Side-chain replacements in a minibinder against a bacterial NUDIX hydrolase

The target was a bacterial NUDIX hydrolase: MSPPPPQVCVGAVAVDDERLLLVRRGRGPAQGLWSVPGGRVEAGETLAEAVVRELAEETGIEGVCGELIDWVERVGPDHHFVILDFAVQVLAPTGTPQAGDDAAEAAWVPLDEVAGLALVDGLAELLHAHHIIDVIV

The starting minibinder had this sequence: MSLSEKKALLKRFIRIAQDFMARINRAIREVPKEYVGLVLKVKAVGEKLLNSLQNQKAEDIDVEAYAKDLIDLNTYLQNTLFDIAYRVWAAQ

Computed backbone of the complex, before any changes:
Amino acid sequence: MSPPPPQVCVGAVAVDDERLLLVRRGRGPAQGLWSVPGGRVEAGETLAEAVVRELAEETGIEGVCGELIDWVERVGPDHHFVILDFAVQVLAPTGTPQAGDDAAEAAWVPLDEVAGLALVDGLAELLHAHHIIDVIV
Amino acid sequence: MSLSEKKALLKRFIRIAQDFMARINRAIREVPKEYVGLVLKVKAVGEKLLNSLQNQKAEDIDVEAYAKDLIDLNTYLQNTLFDIAYRVWAAQ
């Protein structure tokens, strides 16, 4: 059995007005869990381009890719993900996000409420380690 | 979009452009001298965009056009810095 090849993914950590932009996953093993917008880097695309594209596709929000915050690896028998999470500054629109086809919901969540959501594994710890949220459940 | 919302958005775009200029100027100080010219090309684009925003009347702002310009400038900077980093690595 051949191991799966590594897949490069990005995440967009967008904080605006003391709220974090989050999406609730609509399918797959993370179905029903909240994560930052993001996904796989496509062929011919830079990391920054992938961040901007995934943000717009999943939330309808335009932003600029800032600095790398952190990275994580998710390695298991059926997957190998390298996930690079970037700070994002929101441009427009700054109102209610609109979930894309792959997300069940998109929302601006107050930072003090983030830890109470059913987040994908490791996200709360990453956000806390980088002082984006103050509380881990 | 109300005039108040347009004013707030214009101020946000100016702040973001100013942050880009600070990052560009830092890169000019930090990259090897033989590659400074590549970053200076990004700087010229950033200066034109910042000047345009600073002279923009809020009531007349084309939000979609400026958002695209800011996204494109950030991409240009990132691609330029990655190209320089690769060239430095390859020269070792």

All structures and outcomes described here were computed predictions, unverified by measurement.

The first mutant changed isoleucine 16 to valine in the binder's first helix. The starting design, which served as the initial baseline, could not be placed reliably on the target, so none of its residues had assignable contacts. The replacement left an about equally good predicted binder, still without a dependable pose, and Ile16 was retained.

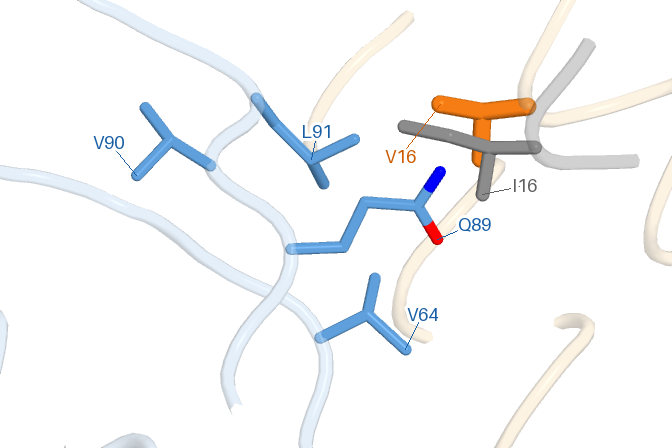
Isoleucine 16 to valine near target Val64, Gln89, Val90 and Leu91, with the old side chain gray, the new one orange and target residues blue. These views use one predicted model apiece and draw its polar contacts as dashes; the text counts only contacts that most of the models share.

The next replacement, phenylalanine 13 to methionine, exchanged a ring on the same helix for a flexible chain. This variant was predicted to bind less avidly than the baseline. Its placement remained uncertain, so no contact could explain the loss.

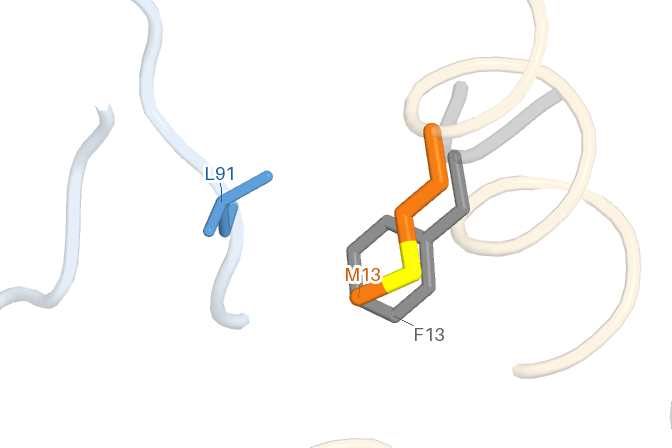
Phenylalanine 13 to methionine, beside target Leu91.

Arginine 12 to tyrosine, in the first helix, was paired with threonine 75 to lysine, in the third. Adding both was expected to make binding weaker. The pair removed a positive charge from one helix and put one on the other, but neither change could be singled out as the cause.

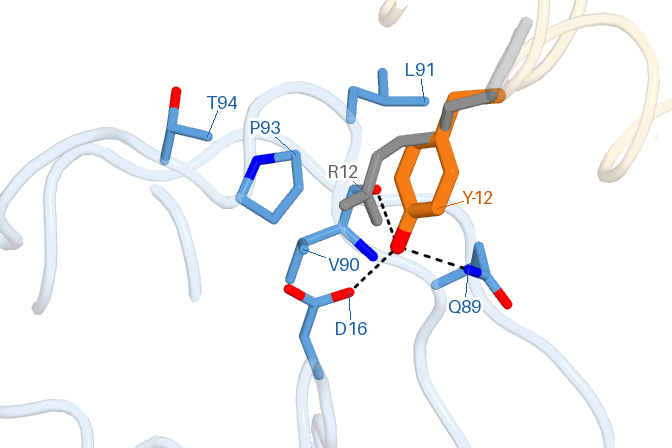
Arginine 12 to tyrosine, near target Asp16, Val90, Leu91 and Pro93.

Asparagine 74 to arginine put a long, charged side chain on the binder's third helix. With it present, the modelled hold on the target loosened. The added bulk may have been unwelcome, although there was no reliable pose to support that reading.

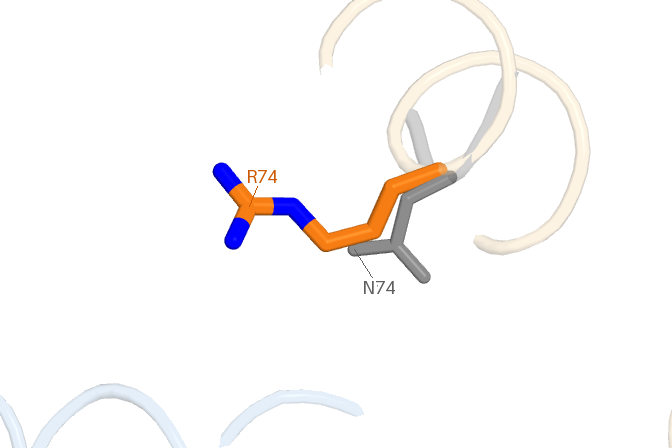
Asparagine 74 to arginine, with the old binder laid onto the new pose.

Aspartate 19 to lysine and phenylalanine 20 to leucine reversed a charge and removed a ring in the first helix. Together they left predicted binding about where it had been. The binder's position was still unresolved, and neither was kept.

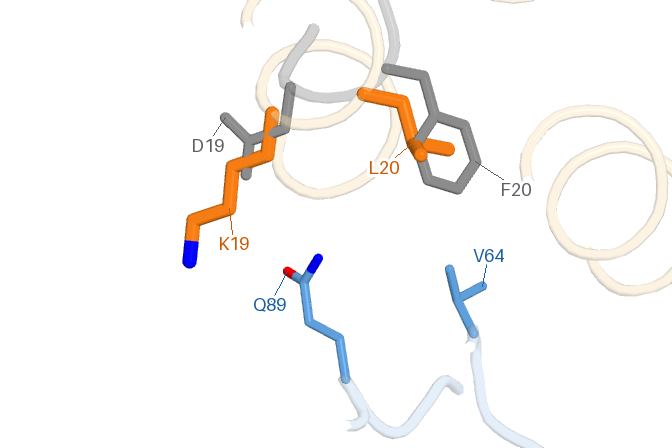
Aspartate 19 to lysine and phenylalanine 20 to leucine, near target Val64 and Gln89.

Phenylalanine 13 to leucine kept that binder position hydrophobic but made it smaller. The variant was predicted to bind less avidly than the baseline. Since methionine had also fared worse, the aromatic ring may have mattered, either against the target or within the binder's fold.

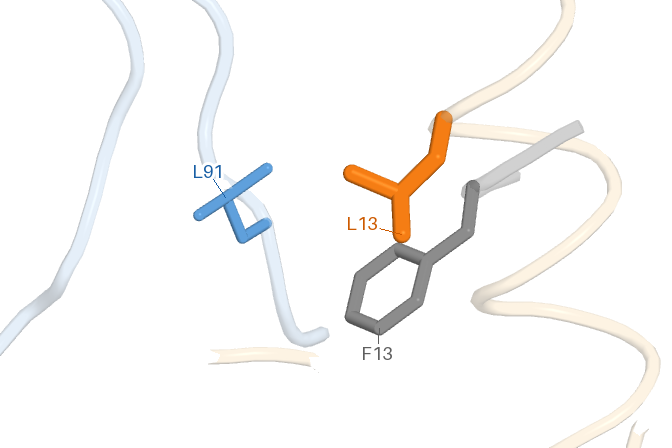
Phenylalanine 13 to leucine, beside target Leu91.

Isoleucine 16 to tyrosine introduced a large ring with a polar tip into the first helix. Adding it was expected to weaken binding, and no dependable pose emerged. Taken with valine, this suggested that the position preferred a compact aliphatic side chain.

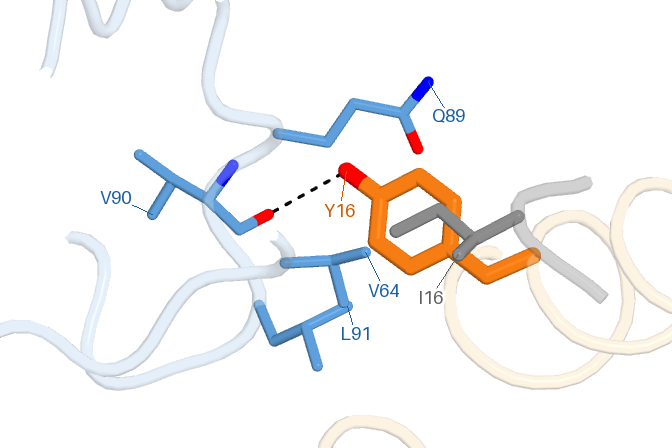
Isoleucine 16 to tyrosine, near target Val64, Gln89, Val90 and Leu91.

Leucine 9 to tyrosine introduced the same ring earlier in that helix. With it present, the predicted hold tightened greatly, and the mutant became the baseline. The binder now took a well-defined position, with Tyr9 resting against target Ala92 and Pro93. Aromatic rings stack well on proline, and this pairing probably helped anchor the helix to the target loop.

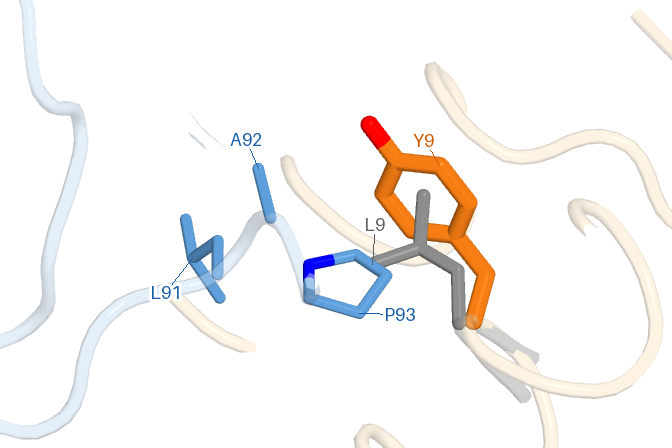
Leucine 9 to tyrosine, beside target Leu91, Ala92 and Pro93.

Arginine 12 to alanine shortened a binder residue that, in the new baseline, formed a salt bridge with target Asp16, hydrogen-bonded to the backbone of Val90 and lay along Val90 through Pro93. The replacement left a far weaker predicted binder, which could no longer be placed with confidence. A methyl group offers neither charge nor reach, which likely explained the loss.

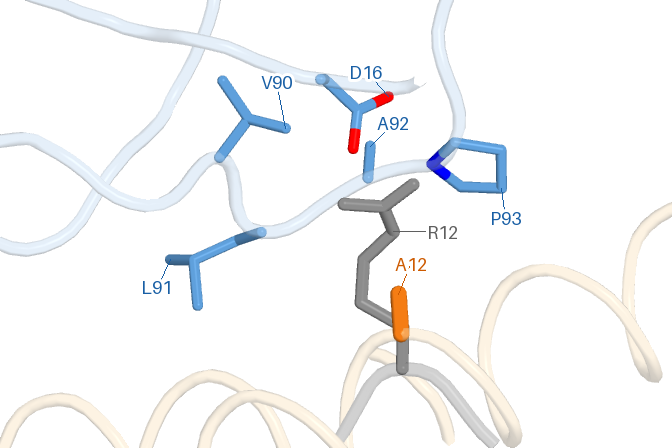
Arginine 12 to alanine, with target Asp16 and Val90 through Pro93.

Asparagine 74 to serine altered a third-helix residue that touched target Val64 and hydrogen-bonded to the backbone of Cys65. The variant was predicted to bind far more avidly and became the baseline. Ser74 kept the hydrogen bond and fitted against both target residues. Elsewhere, binder Arg23 gained packing and a salt bridge with target Glu67, and binder Leu70 reached target Leu91. The smaller side chain probably let the helices settle closer to the target strand, in keeping with the earlier result for arginine.

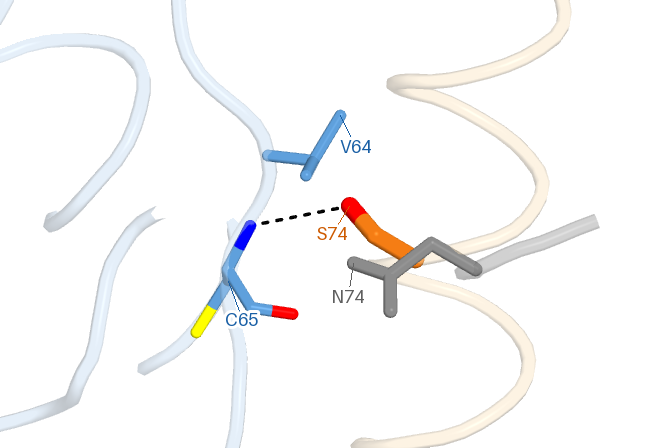
Asparagine 74 to serine, beside target Val64 and Cys65.

Phenylalanine 20 to methionine was combined with threonine 75 to isoleucine. Binder Phe20 had leaned on target Val64, and binder Thr75 on target Ala48 and Glu49. Adding the pair was expected to make binding tighter, and both were carried forward. Met20 made no consistent contact, but binder Ile16 now met target Val64, while Ile75 kept threonine's partners and added target Val52. Better hydrophobic coverage of the target helix was a plausible reason, though neither replacement was tested alone.

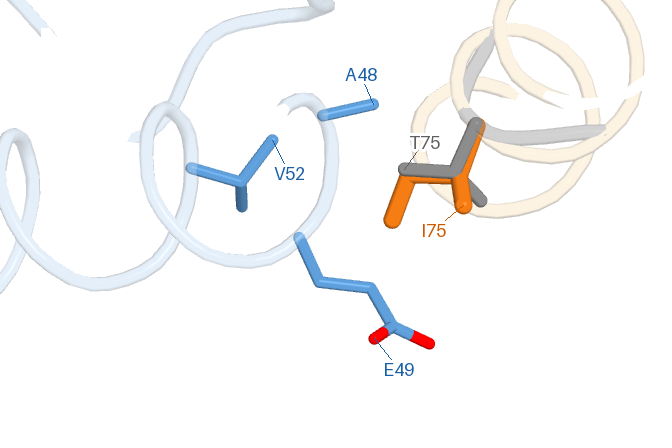
Threonine 75 to isoleucine, beside target Ala48, Glu49 and Val52.

Arginine 12 to glutamate reversed the charge of the binder residue that bridged target Asp16 and the stretch from Val90 to Pro93. With glutamate present, the modelled hold loosened. Glu12 only grazed Val90, while binder Arg23 traded its packing on target Glu67 for a hydrogen bond to the Cys65 backbone. As with alanine, losing arginine's contacts was the likely cause, since an acid could neither pair with Asp16 nor donate the backbone hydrogen bond.

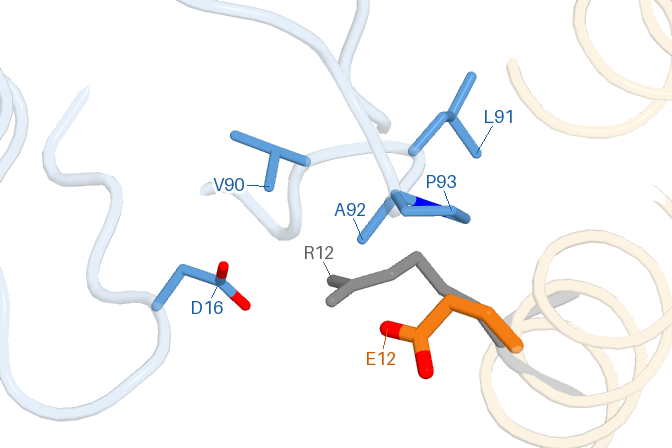
Arginine 12 to glutamate, with target Asp16 and Val90 through Pro93.

Alanine 67 to lysine lengthened a third-helix residue that scarcely reached target Glu62 and Leu91. It left an about equally good predicted binder and was not adopted. Lys67 formed a salt bridge with Glu62 and lay against Leu91, but binder Ile71 lost contact with Glu62, and binder Glu64 came close to that like charge. These costs may have cancelled the gain.

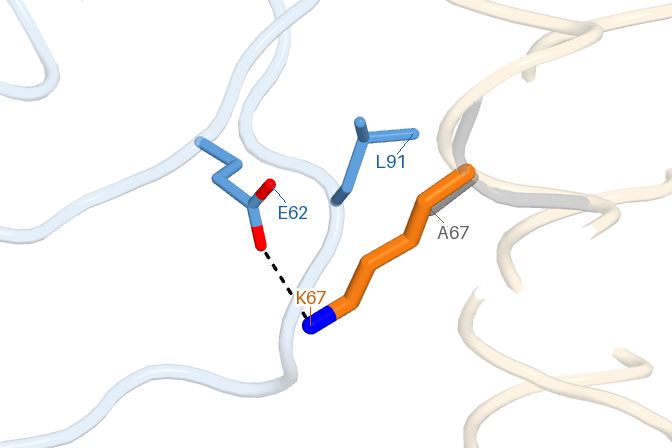
Alanine 67 to lysine, beside target Glu62 and Leu91.

Arginine 23 to valine replaced a first-helix residue that lay over target Gly66 and Glu67 and paired with the latter's charge. The variant was predicted to bind about as well as the baseline, which stood. Val23 had no lasting contact, and binder Gln78 shifted from target Ala48 and Phe86 to Cys65 and Gly66. The salt bridge seemed dispensable, perhaps because binder Arg26 also paired with Glu67 in the baseline.

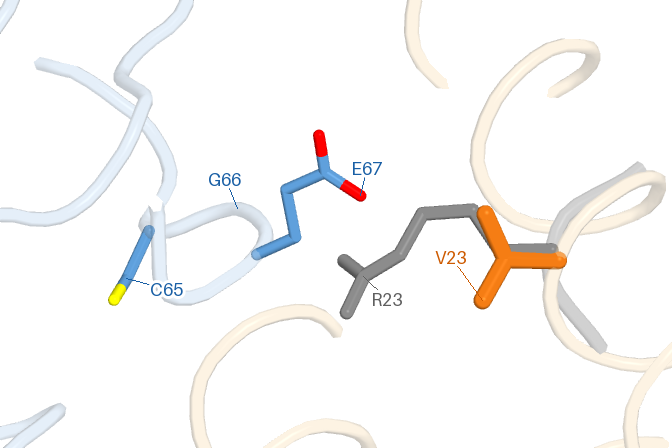
Arginine 23 to valine, near target Cys65, Gly66 and Glu67.

Tyrosine 9 to tryptophan and serine 74 to tryptophan changed the binder's contacts with target Ala92 and Pro93 and with Val64 and Cys65, respectively. Adding both was expected to make binding far weaker, and the defined pose was lost. An indole probably could not fit where serine had approached the target backbone, although a contribution from Trp9 could not be excluded.

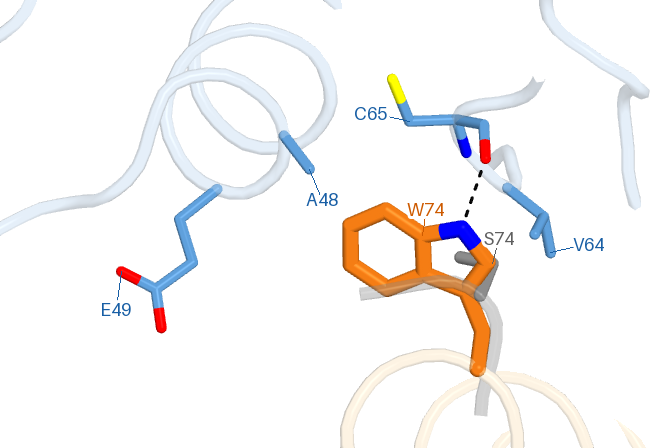
Serine 74 to tryptophan, near target Ala48, Glu49, Val64 and Cys65.

Glutamine 78 to serine shortened a third-helix residue that rested on target Ala48 and Phe86. With serine present, the predicted grip held about steady, and the baseline was unchanged. Ser78 only brushed those residues and target Cys65, suggesting that glutamine's packing contributed little.

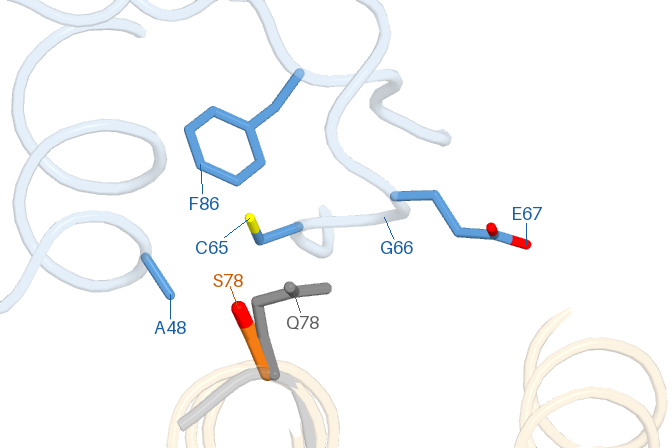
Glutamine 78 to serine, near target Ala48, Cys65 and Phe86.

Asparagine 79 to aspartate charged the next binder residue, which touched and hydrogen-bonded to target Thr46. It left a binder of similar predicted strength and was not kept. Asp79 preserved both interactions, probably because of its similar shape, and its nearness to the negative target Glu49 carried no evident cost.

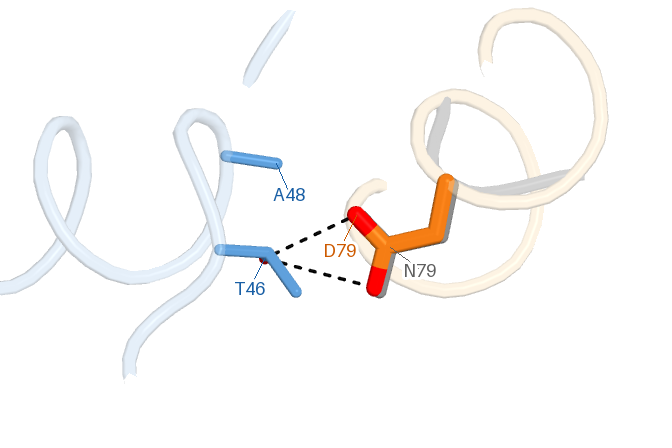
Asparagine 79 to aspartate, beside target Thr46 and Ala48.

Aspartate 19 to glycine removed a first-helix side chain that hydrogen-bonded to target Gln89. The variant was predicted to bind about as well as the baseline, and Asp19 stayed. Gly19 made no persistent contact, so the bond was probably worth little, as is common where water competes for polar groups.

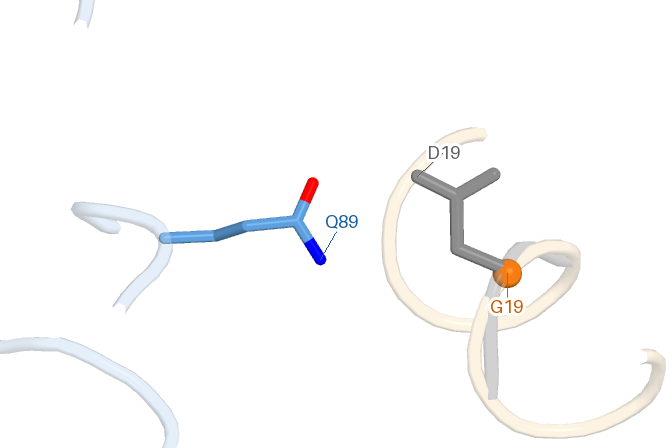
Aspartate 19 to glycine, beside target Gln89.

Arginine 12 to leucine was combined with serine 74 to tryptophan. Binder Arg12 had engaged target Asp16 and Val90 through Pro93, and binder Ser74 had met target Val64 and Cys65. Adding the pair was expected to make binding far weaker, and no reliable placement remained. Lost polar contacts at position 12 and crowding at position 74 both agreed with earlier mutants, but their shares could not be separated.

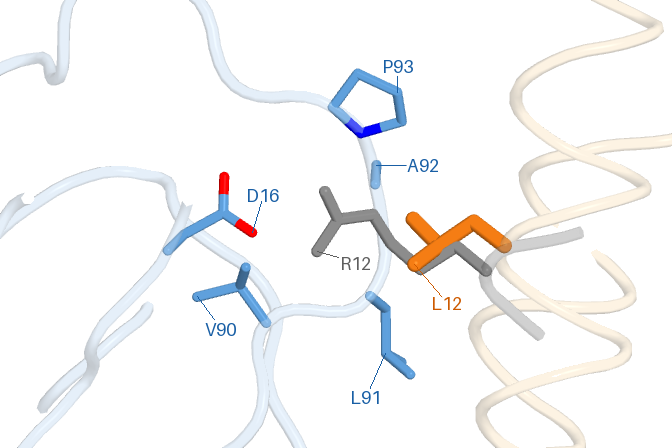
Arginine 12 to leucine, with target Asp16 and Val90 through Pro93.

The best design of the series carried Tyr9, Met20, Ser74 and Ile75 and was predicted to bind far better than the start: MSLSEKKAYLKRFIRIAQDMMARINRAIREVPKEYVGLVLKVKAVGEKLLNSLQNQKAEDIDVEAYAKDLIDLSIYLQNTLFDIAYRVWAAQ

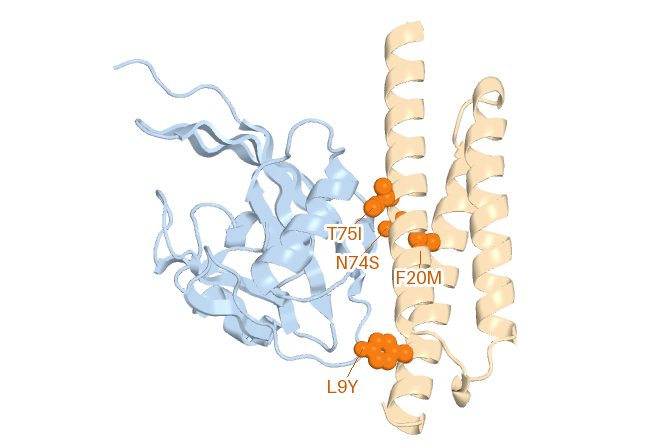
The final complex, with the target pale blue, the binder pale orange and side chains that differ from the start as orange spheres.

Overall, the predictions favored a binder whose first helix held the target's Leu91 to Pro93 loop, with tyrosine at position 9 against the proline and arginine at position 12 reaching target Asp16 and the Val90 backbone. Hydrophobic binder residues surrounded target Leu91: phenylalanine at 13, a compact aliphatic residue at 16, and Leu70 and Ile71, which were never varied. On the third helix, they favored a small hydrogen-bonding residue at 74 against the target Cys65 backbone, and isoleucine at 75 against target Ala48, Glu49 and Val52, the latter tested only alongside Met20.

Binder positions 19, 23, 67, 78 and 79 tolerated the replacements tried, and salt bridges gained or lost there made little predicted difference. The changes to avoid, on this modelled evidence, were replacing Arg12, removing the ring at position 13, and placing bulky side chains at positions 16 or 74.